A binder for this site on chloroplast 50S ribosomal protein L16 faces a mixed chemical problem. The surface combines an arginine-rich helix, strands with backbone groups available for hydrogen bonding, and exposed aromatic rings, so nonpolar patches must be covered without stranding the charges beside them.

Target sequence: MCFGRYALQALEPAWITSRQIEAGRRAITRNVRRGGKIWVRIFPDKPVTVRPTETRMGSGKGSPEYWVAVVKPGRILYEMGGVAENIARKAISIAASKMPIRTQFIISG

Starting minibinder, 94 residues: DEETEEDKKVPKKEKRRRMLKLQRRLRKVAKAAYTGEQTEGTVDKYISIGRRSLEAMFFLRGKARAGRLRLSALRKAERELKKLKKELKEVQAQ

Backbone model:
């Protein structure tokens, strides 16, 4: 906990995609309104190549690639501040619903 | 996409070296766009910058893995990097 009063913490390991991170950012900002600030504590720096399940078809590297953040249990995913606790809980709850794993809401202090 | 005469004159090792330098720079922009302080008024711009930086890195990696890392791809990624750096400075100044 480095920046804000409230945070979302991962409880399980996961690869969290850049799209999932983006969804969490949007969820928080829609609920933070004026004065609120957010910090994203993870960064999707691992590239992933998705193999088609039907690779017997042959050549072609048309498979989509995407980026993930490698997350361990205990990792802080988001921090936020500048808002009342009830607003933070709502925003974090919605962001948690965008995550592929169990998470918890944390208050500094 | 097609190999030009200019492409044939530049060694594959040099094109890969240029790609790796661009990827390091793009990663720095992407990291700043993801991990910086964000507000309701700036978050969508940071998301756009971050996504586009990662997509540019992915574009270069895909070309290299396909054996199609051409000078045109390197130039395209460099133009995007310059644009993304400018946008990042502008949003951080807000």

All structures and binding outcomes here are inferred by computation, not measured. Each mutant is compared with the reference, the best design up to that point. Substituted residues belong to the binder, and their contact partners to the target.

## Mutant 1

In helix 2, alanine 30 changes to leucine and tyrosine 34 to glutamate. Both original residues touch target Phe43, and Tyr34 also meets Ile21, Arg25 and Pro44. The mutant ranks far lower and yields no reliable complex. Crowding at 30 or loss of the ring at 34 could be responsible.

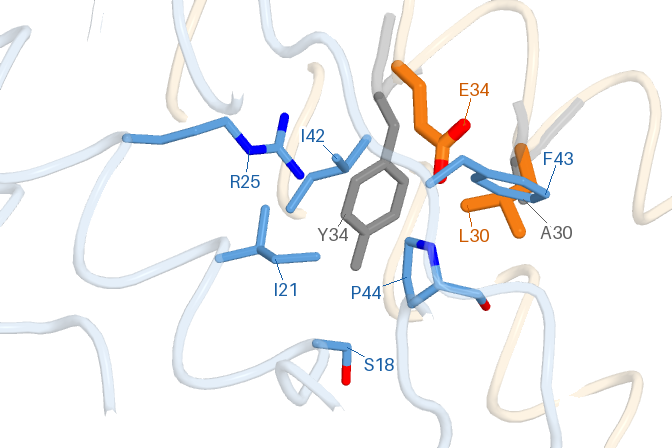
Alanine 30 to leucine and tyrosine 34 to glutamate, overlaid on the reference pose, with old side chains gray, new ones orange and target residues, including Ile21, Arg25 and Phe43, blue. In every panel, a dashed line is a polar contact in that particular model; the text counts only contacts that most of the models share.

## Mutant 2

Tyrosine 34 to glutamate now comes alone, replacing the ring that lies against target Ile21, Arg25, Phe43 and Pro44. Binding is predicted to be worse, and the binder's placement is uncertain. A carboxylate probably suits this largely nonpolar patch poorly, despite the nearby arginine.

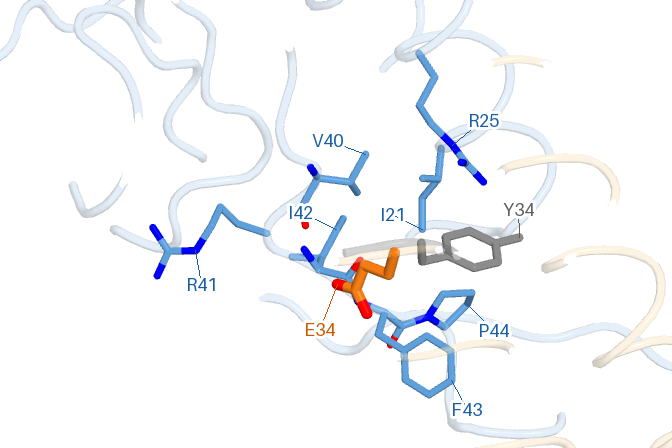
Tyrosine 34 to glutamate, overlaid on the reference pose near target Ile21, Arg25, Phe43 and Pro44.

## Mutant 3

Isoleucine 47, which rests in helix 3 against target Glu22, Arg25 and Arg26, changes to tyrosine. The ranking is about level, and the substitution is not kept. The ring touches Glu22 and Arg25 but not Arg26. Binder Ala33 and Tyr34 lose contact with target Arg25, and Leu54 its hydrogen bond to target Trp67, at no evident cost.

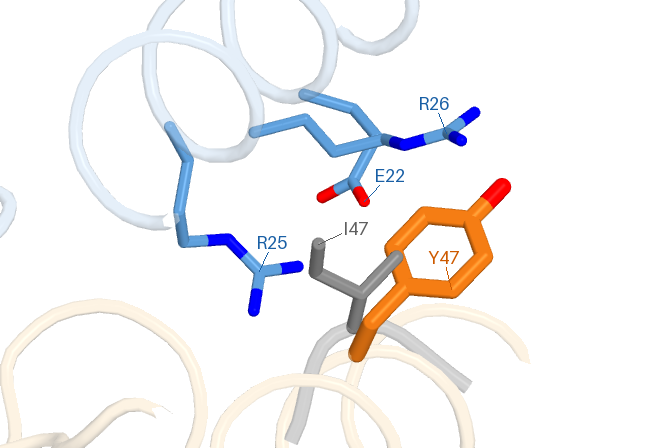
Isoleucine 47 to tyrosine beside target Glu22, Arg25 and Arg26.

## Mutant 4

Isoleucine 47 to lysine alters the same contact with target Glu22, Arg25 and Arg26. This mutant is inferior by the score and has no dependable pose. Repulsion from the arginines may outweigh any attraction to Glu22.

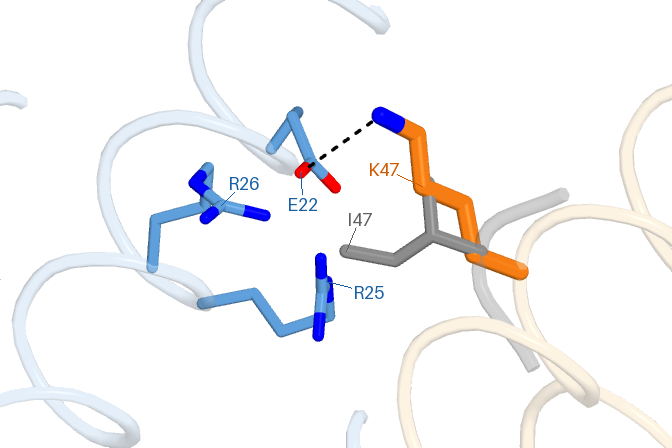
Isoleucine 47 to lysine beside target Glu22, Arg25 and Arg26.

## Mutant 5

Lysine 31 changes to arginine and alanine 33 to leucine, both in helix 2. Lys31 lies against target Phe43, while the Ala33 backbone hydrogen-bonds to Arg25. The pair is predicted to bind far worse. No trustworthy complex emerges; added bulk may disturb the helix's seating, but neither substitution can be singled out.

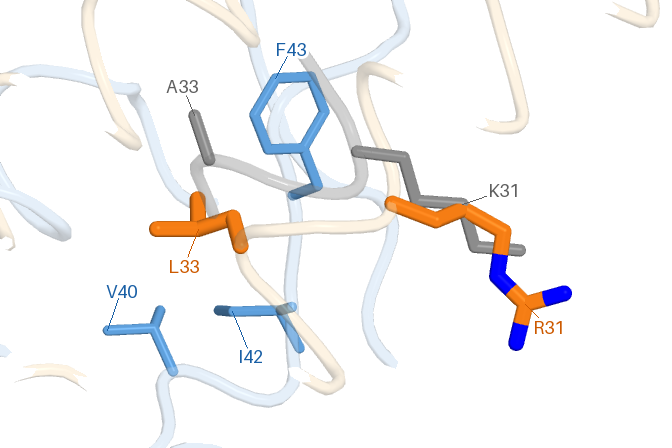
Lysine 31 to arginine and alanine 33 to leucine, with target Val40, Ile42 and Phe43.

## Mutant 6

Glycine 36, a loop residue that only grazes target Ile38 and Trp39, changes to serine. The mutant ranks far higher and becomes the reference. Ser36 merely brushes Ile38, so contacts do not explain the gain. Serine is less flexible than glycine and may steady the loop between helices 2 and 3.

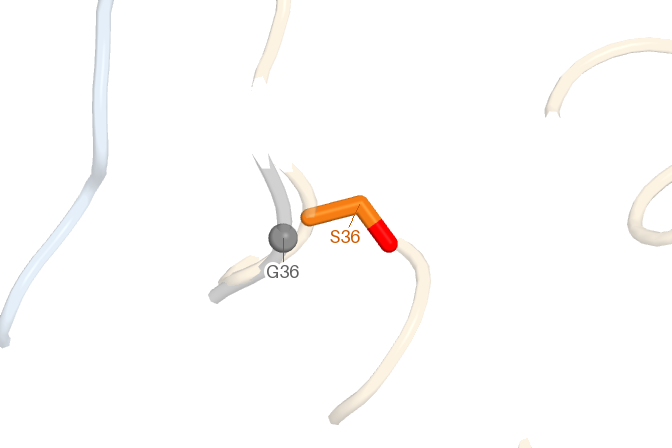
Glycine 36 to serine, with no target residue near enough to draw.

## Mutant 7

Serine 36 to tryptophan is combined with isoleucine 47 to glutamate. Ser36 skims target Ile38, and Ile47 covers Glu22, Arg25 and Arg26. The result is far inferior by the score. Trp36 still hardly reaches Ile38. Glu47 forms a salt bridge with Arg26 but approaches the like-charged Glu22, and binder Ala33 and Tyr34 lose contact with target Arg25. Either substitution could contribute.

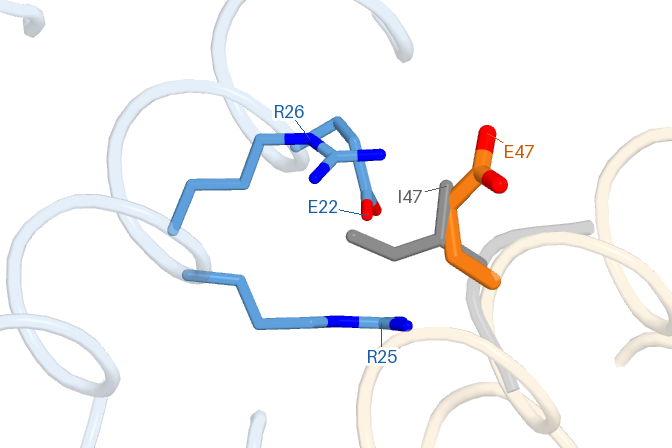
Isoleucine 47 to glutamate beside target Glu22, Arg25 and Arg26.

## Mutant 8

Glutamine 38 changes to tyrosine. From the loop, Gln38 hydrogen-bonds to target Arg25 and pairs backbone to backbone with target Ile38. Predicted binding is far worse, with no settled placement. A bulky ring probably cannot reproduce the amide's bond while preserving the backbone pairing.

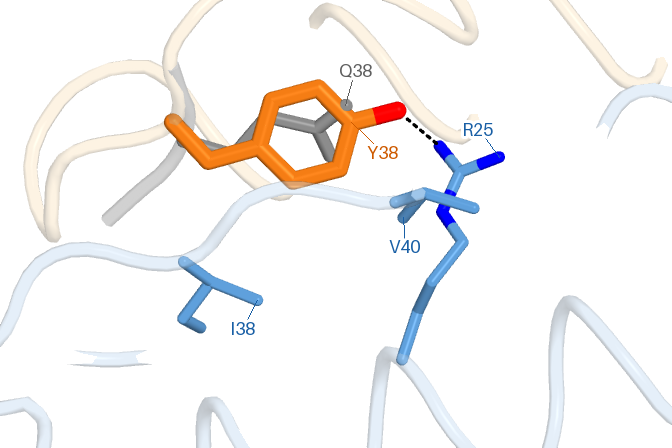
Glutamine 38 to tyrosine near target Arg25, Ile38 and Val40.

## Mutant 9

Isoleucine 47 to tyrosine recurs opposite target Glu22, Arg25 and Arg26, now with binder Ser36 present. This time it ranks far lower. Tyr47 again misses Arg26, binder Ala33 loses its bond to Arg25, and binder Phe58 leaves target Tyr66. The contacts do not clearly explain the contrast with mutant 3; a steadier loop might accommodate the ring less readily.

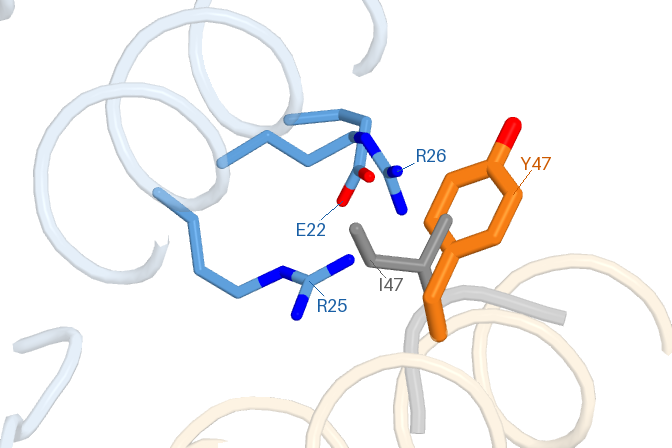
Isoleucine 47 to tyrosine with target Glu22, Arg25 and Arg26.

## Mutant 10

Glutamate 40, a loop residue leaning on target Arg33, changes to alanine. Predicted binding is essentially unchanged, and Glu40 stays. Alanine still touches Arg33, suggesting that the charge adds little here.

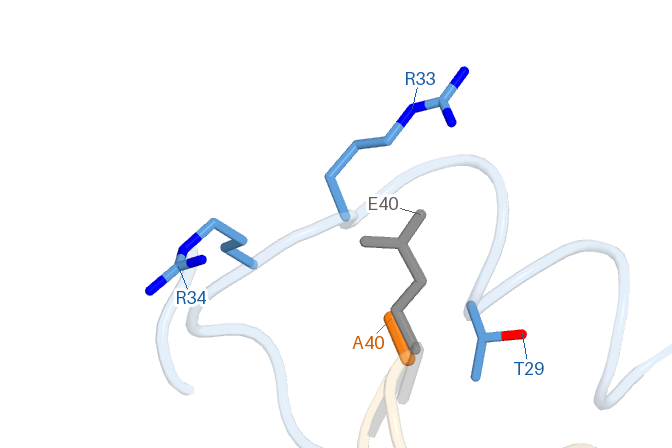
Glutamate 40 to alanine near target Thr29, Arg33 and Arg34.

## Mutant 11

Glutamine 38 changes to glutamate and leucine 54 to tryptophan. Gln38 bonds to target Arg25 and Ile38; Leu54, in helix 3, touches Phe43 and Trp67 and hydrogen-bonds to the latter through its backbone. The mutant ranks far lower and cannot be placed reliably. Tryptophan may crowd the target's rings, although the new loop charge could also matter.

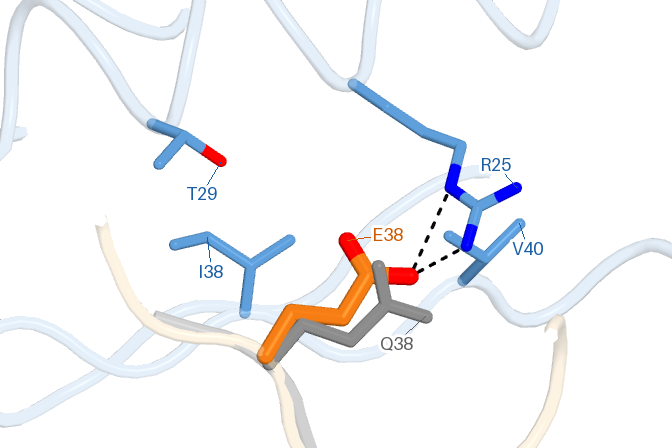
Glutamine 38 to glutamate near target Arg25, Thr29, Ile38 and Val40.

## Mutant 12

Isoleucine 47 to glutamate is tested alone against target Glu22, Arg25 and Arg26. It is predicted to bind far worse. Glu47 touches Arg25 and sits close to Glu22, which probably repels it. Binder Asp44 loses its salt bridge to target Arg26, and the backbone bonds of binder Ala33 and Leu54 disappear, although binder Arg27 gains a hydrogen bond to target Asp45.

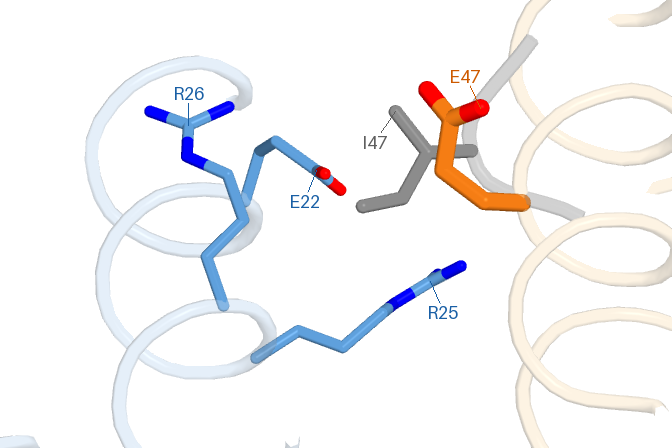
Isoleucine 47 to glutamate with target Glu22, Arg25 and Arg26.

## Mutant 13

Valine 43, seated in helix 3 against target Arg25 and Thr29, changes to leucine. By the score, the mutant is far inferior. Leu43 retains only Thr29, and binder Ala33 loses its bond to Arg25. Both side chains are nonpolar, so shape is the likely cause.

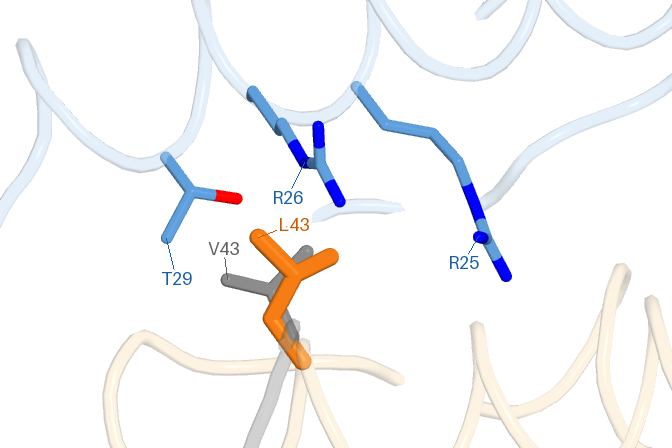
Valine 43 to leucine near target Arg25, Arg26 and Thr29.

## Mutant 14

Alanine 30 to leucine accompanies tyrosine 46 to aspartate. Ala30 contacts target Phe43, while Tyr46 scarcely reaches Arg25. The combination ranks far lower, without a credible pose. Leucine may crowd Phe43, or aspartate may destabilize helix 3.

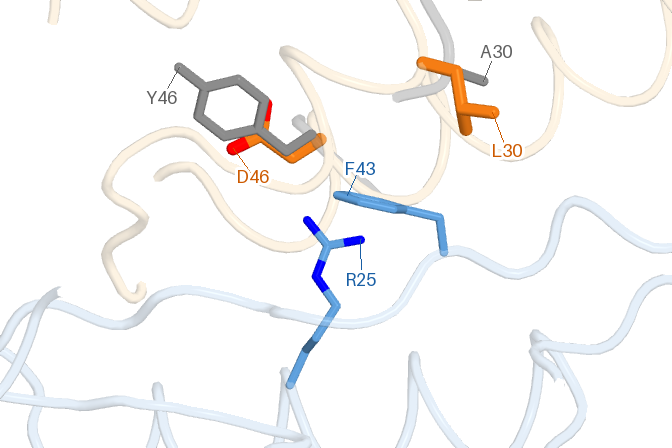
Alanine 30 to leucine and tyrosine 46 to aspartate, with target Arg25 and Phe43.

## Mutant 15

Valine 43 and leucine 54 both change to isoleucine. Val43 meets target Arg25 and Thr29, and Leu54 meets Phe43 and Trp67. Binding is predicted to be far worse, and the complex is unresolved. Hydrophobicity alone appears insufficient at one or both positions.

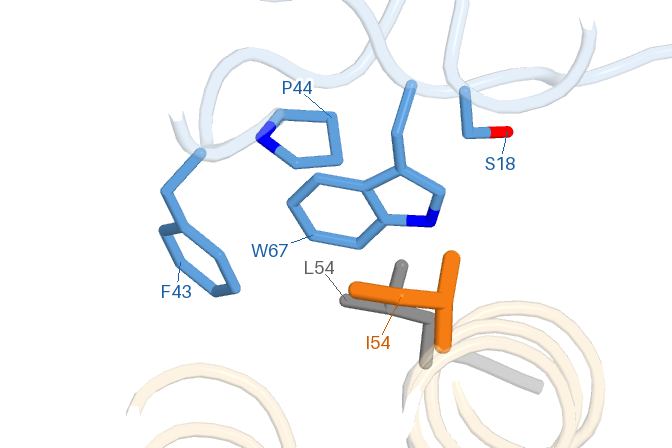
Leucine 54 to isoleucine near target Ser18, Phe43, Pro44 and Trp67.

## Mutant 16

Lysine 31 changes to leucine and phenylalanine 58 to asparagine. Lys31 touches target Phe43; Phe58, in helix 3, lies against Pro47, Glu65, Tyr66 and Trp67. The mutant is superior by the score, and both substitutions carry forward. Leu31 keeps the Phe43 contact, while Asn58 hydrogen-bonds to Trp67 and the Glu65 backbone. Binder Arg61 now reaches target Trp67, though binder Arg51 nears the like-charged target Arg26. A less polar partner for Phe43 and the new hydrogen bonds may each help.

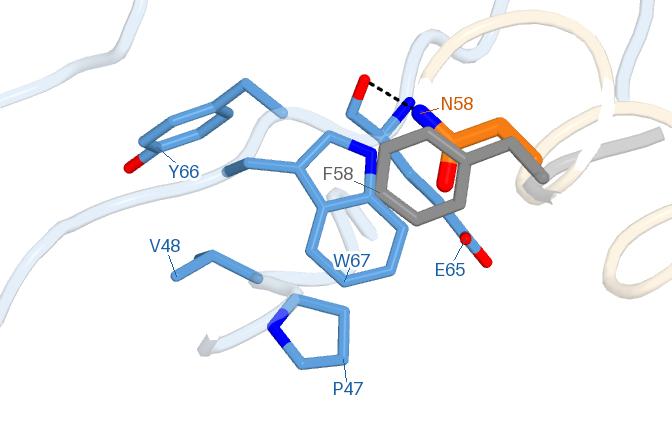
Phenylalanine 58 to asparagine near target Pro47, Glu65, Tyr66 and Trp67.

## Mutant 17

Glutamine 23 changes to leucine and asparagine 58 to serine. Gln23, in helix 2, has no persistent target contact, whereas Asn58 bonds to Glu65 and Trp67. The pair ranks higher and becomes the reference. Ser58 hydrogen-bonds to both partners, and Leu23 likewise lacks a lasting contact. Serine may fit more neatly, or leucine may stabilize its helix; the effects are not separated.

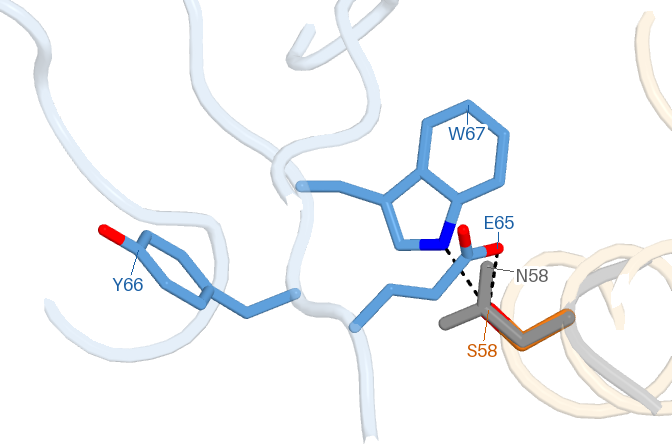
Asparagine 58 to serine near target Glu65, Tyr66 and Trp67.

## Mutant 18

Isoleucine 47 to glutamine places a neutral amide at the contact with target Glu22, Arg25 and Arg26. The mutant is predicted to bind worse. Gln47 touches only Glu22, and binder Ala33 and Tyr34 lose contact with Arg25. Isoleucine probably covers the nonpolar stems of these charged residues better.

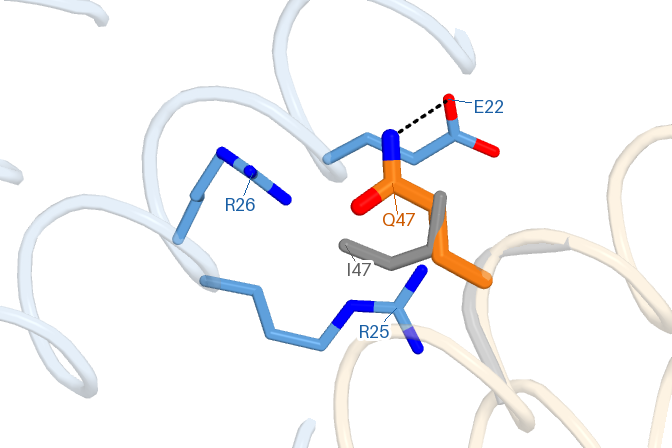
Isoleucine 47 to glutamine beside target Glu22, Arg25 and Arg26.

## The final design and the target's preferences

Mutant 17 is the best design and ranks far higher than the start. It carries glutamine 23 to leucine, lysine 31 to leucine, glycine 36 to serine and phenylalanine 58 to serine.

Final sequence: DEETEEDKKVPKKEKRRRMLKLLRRLRKVALAAYTSEQTEGTVDKYISIGRRSLEAMSFLRGKARAGRLRLSALRKAERELKKLKKELKEVQAQ

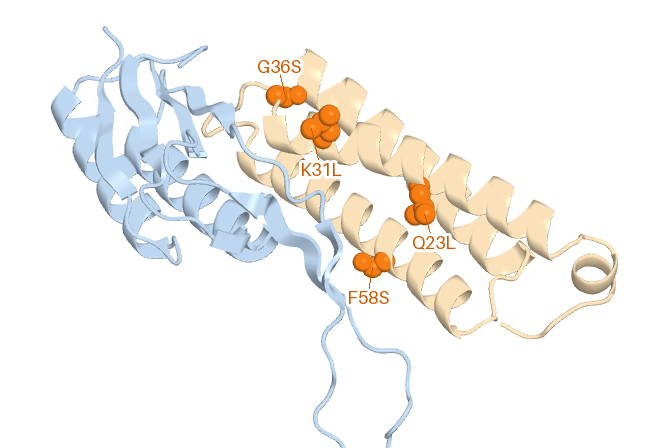
The final complex, with the target pale blue, the binder pale orange and side chains that differ from the start as orange spheres.

The predictions favor a close fit around target Arg25 and Phe43. On the binder, aromatic Tyr34 spans both, Ala30 and Leu31 offer Phe43 nonpolar surface, and Gln38 and the Ala33 backbone hydrogen-bond to Arg25. Compact, branched Val43 and Ile47 suit the target's charged helix. Serine is favored at loop position 36 despite minimal contact, while position 40 tolerates alanine.

Near target Glu65 and Trp67, the higher-ranking designs keep Leu54 and place a small hydrogen-bonding residue at 58, although that change is never isolated. Modelled salt bridges from binder Arg27, Glu37, Asp44, Arg61 and Arg65 complete the interface but remain untested.

The predictions disfavor glutamate at 34, tyrosine at 38, leucine at 43, and charged or amide side chains at 47, where tyrosine is at best neutral. Extra bulk at 30, 33 or 54 also appears unfavorable, though only paired substitutions support this.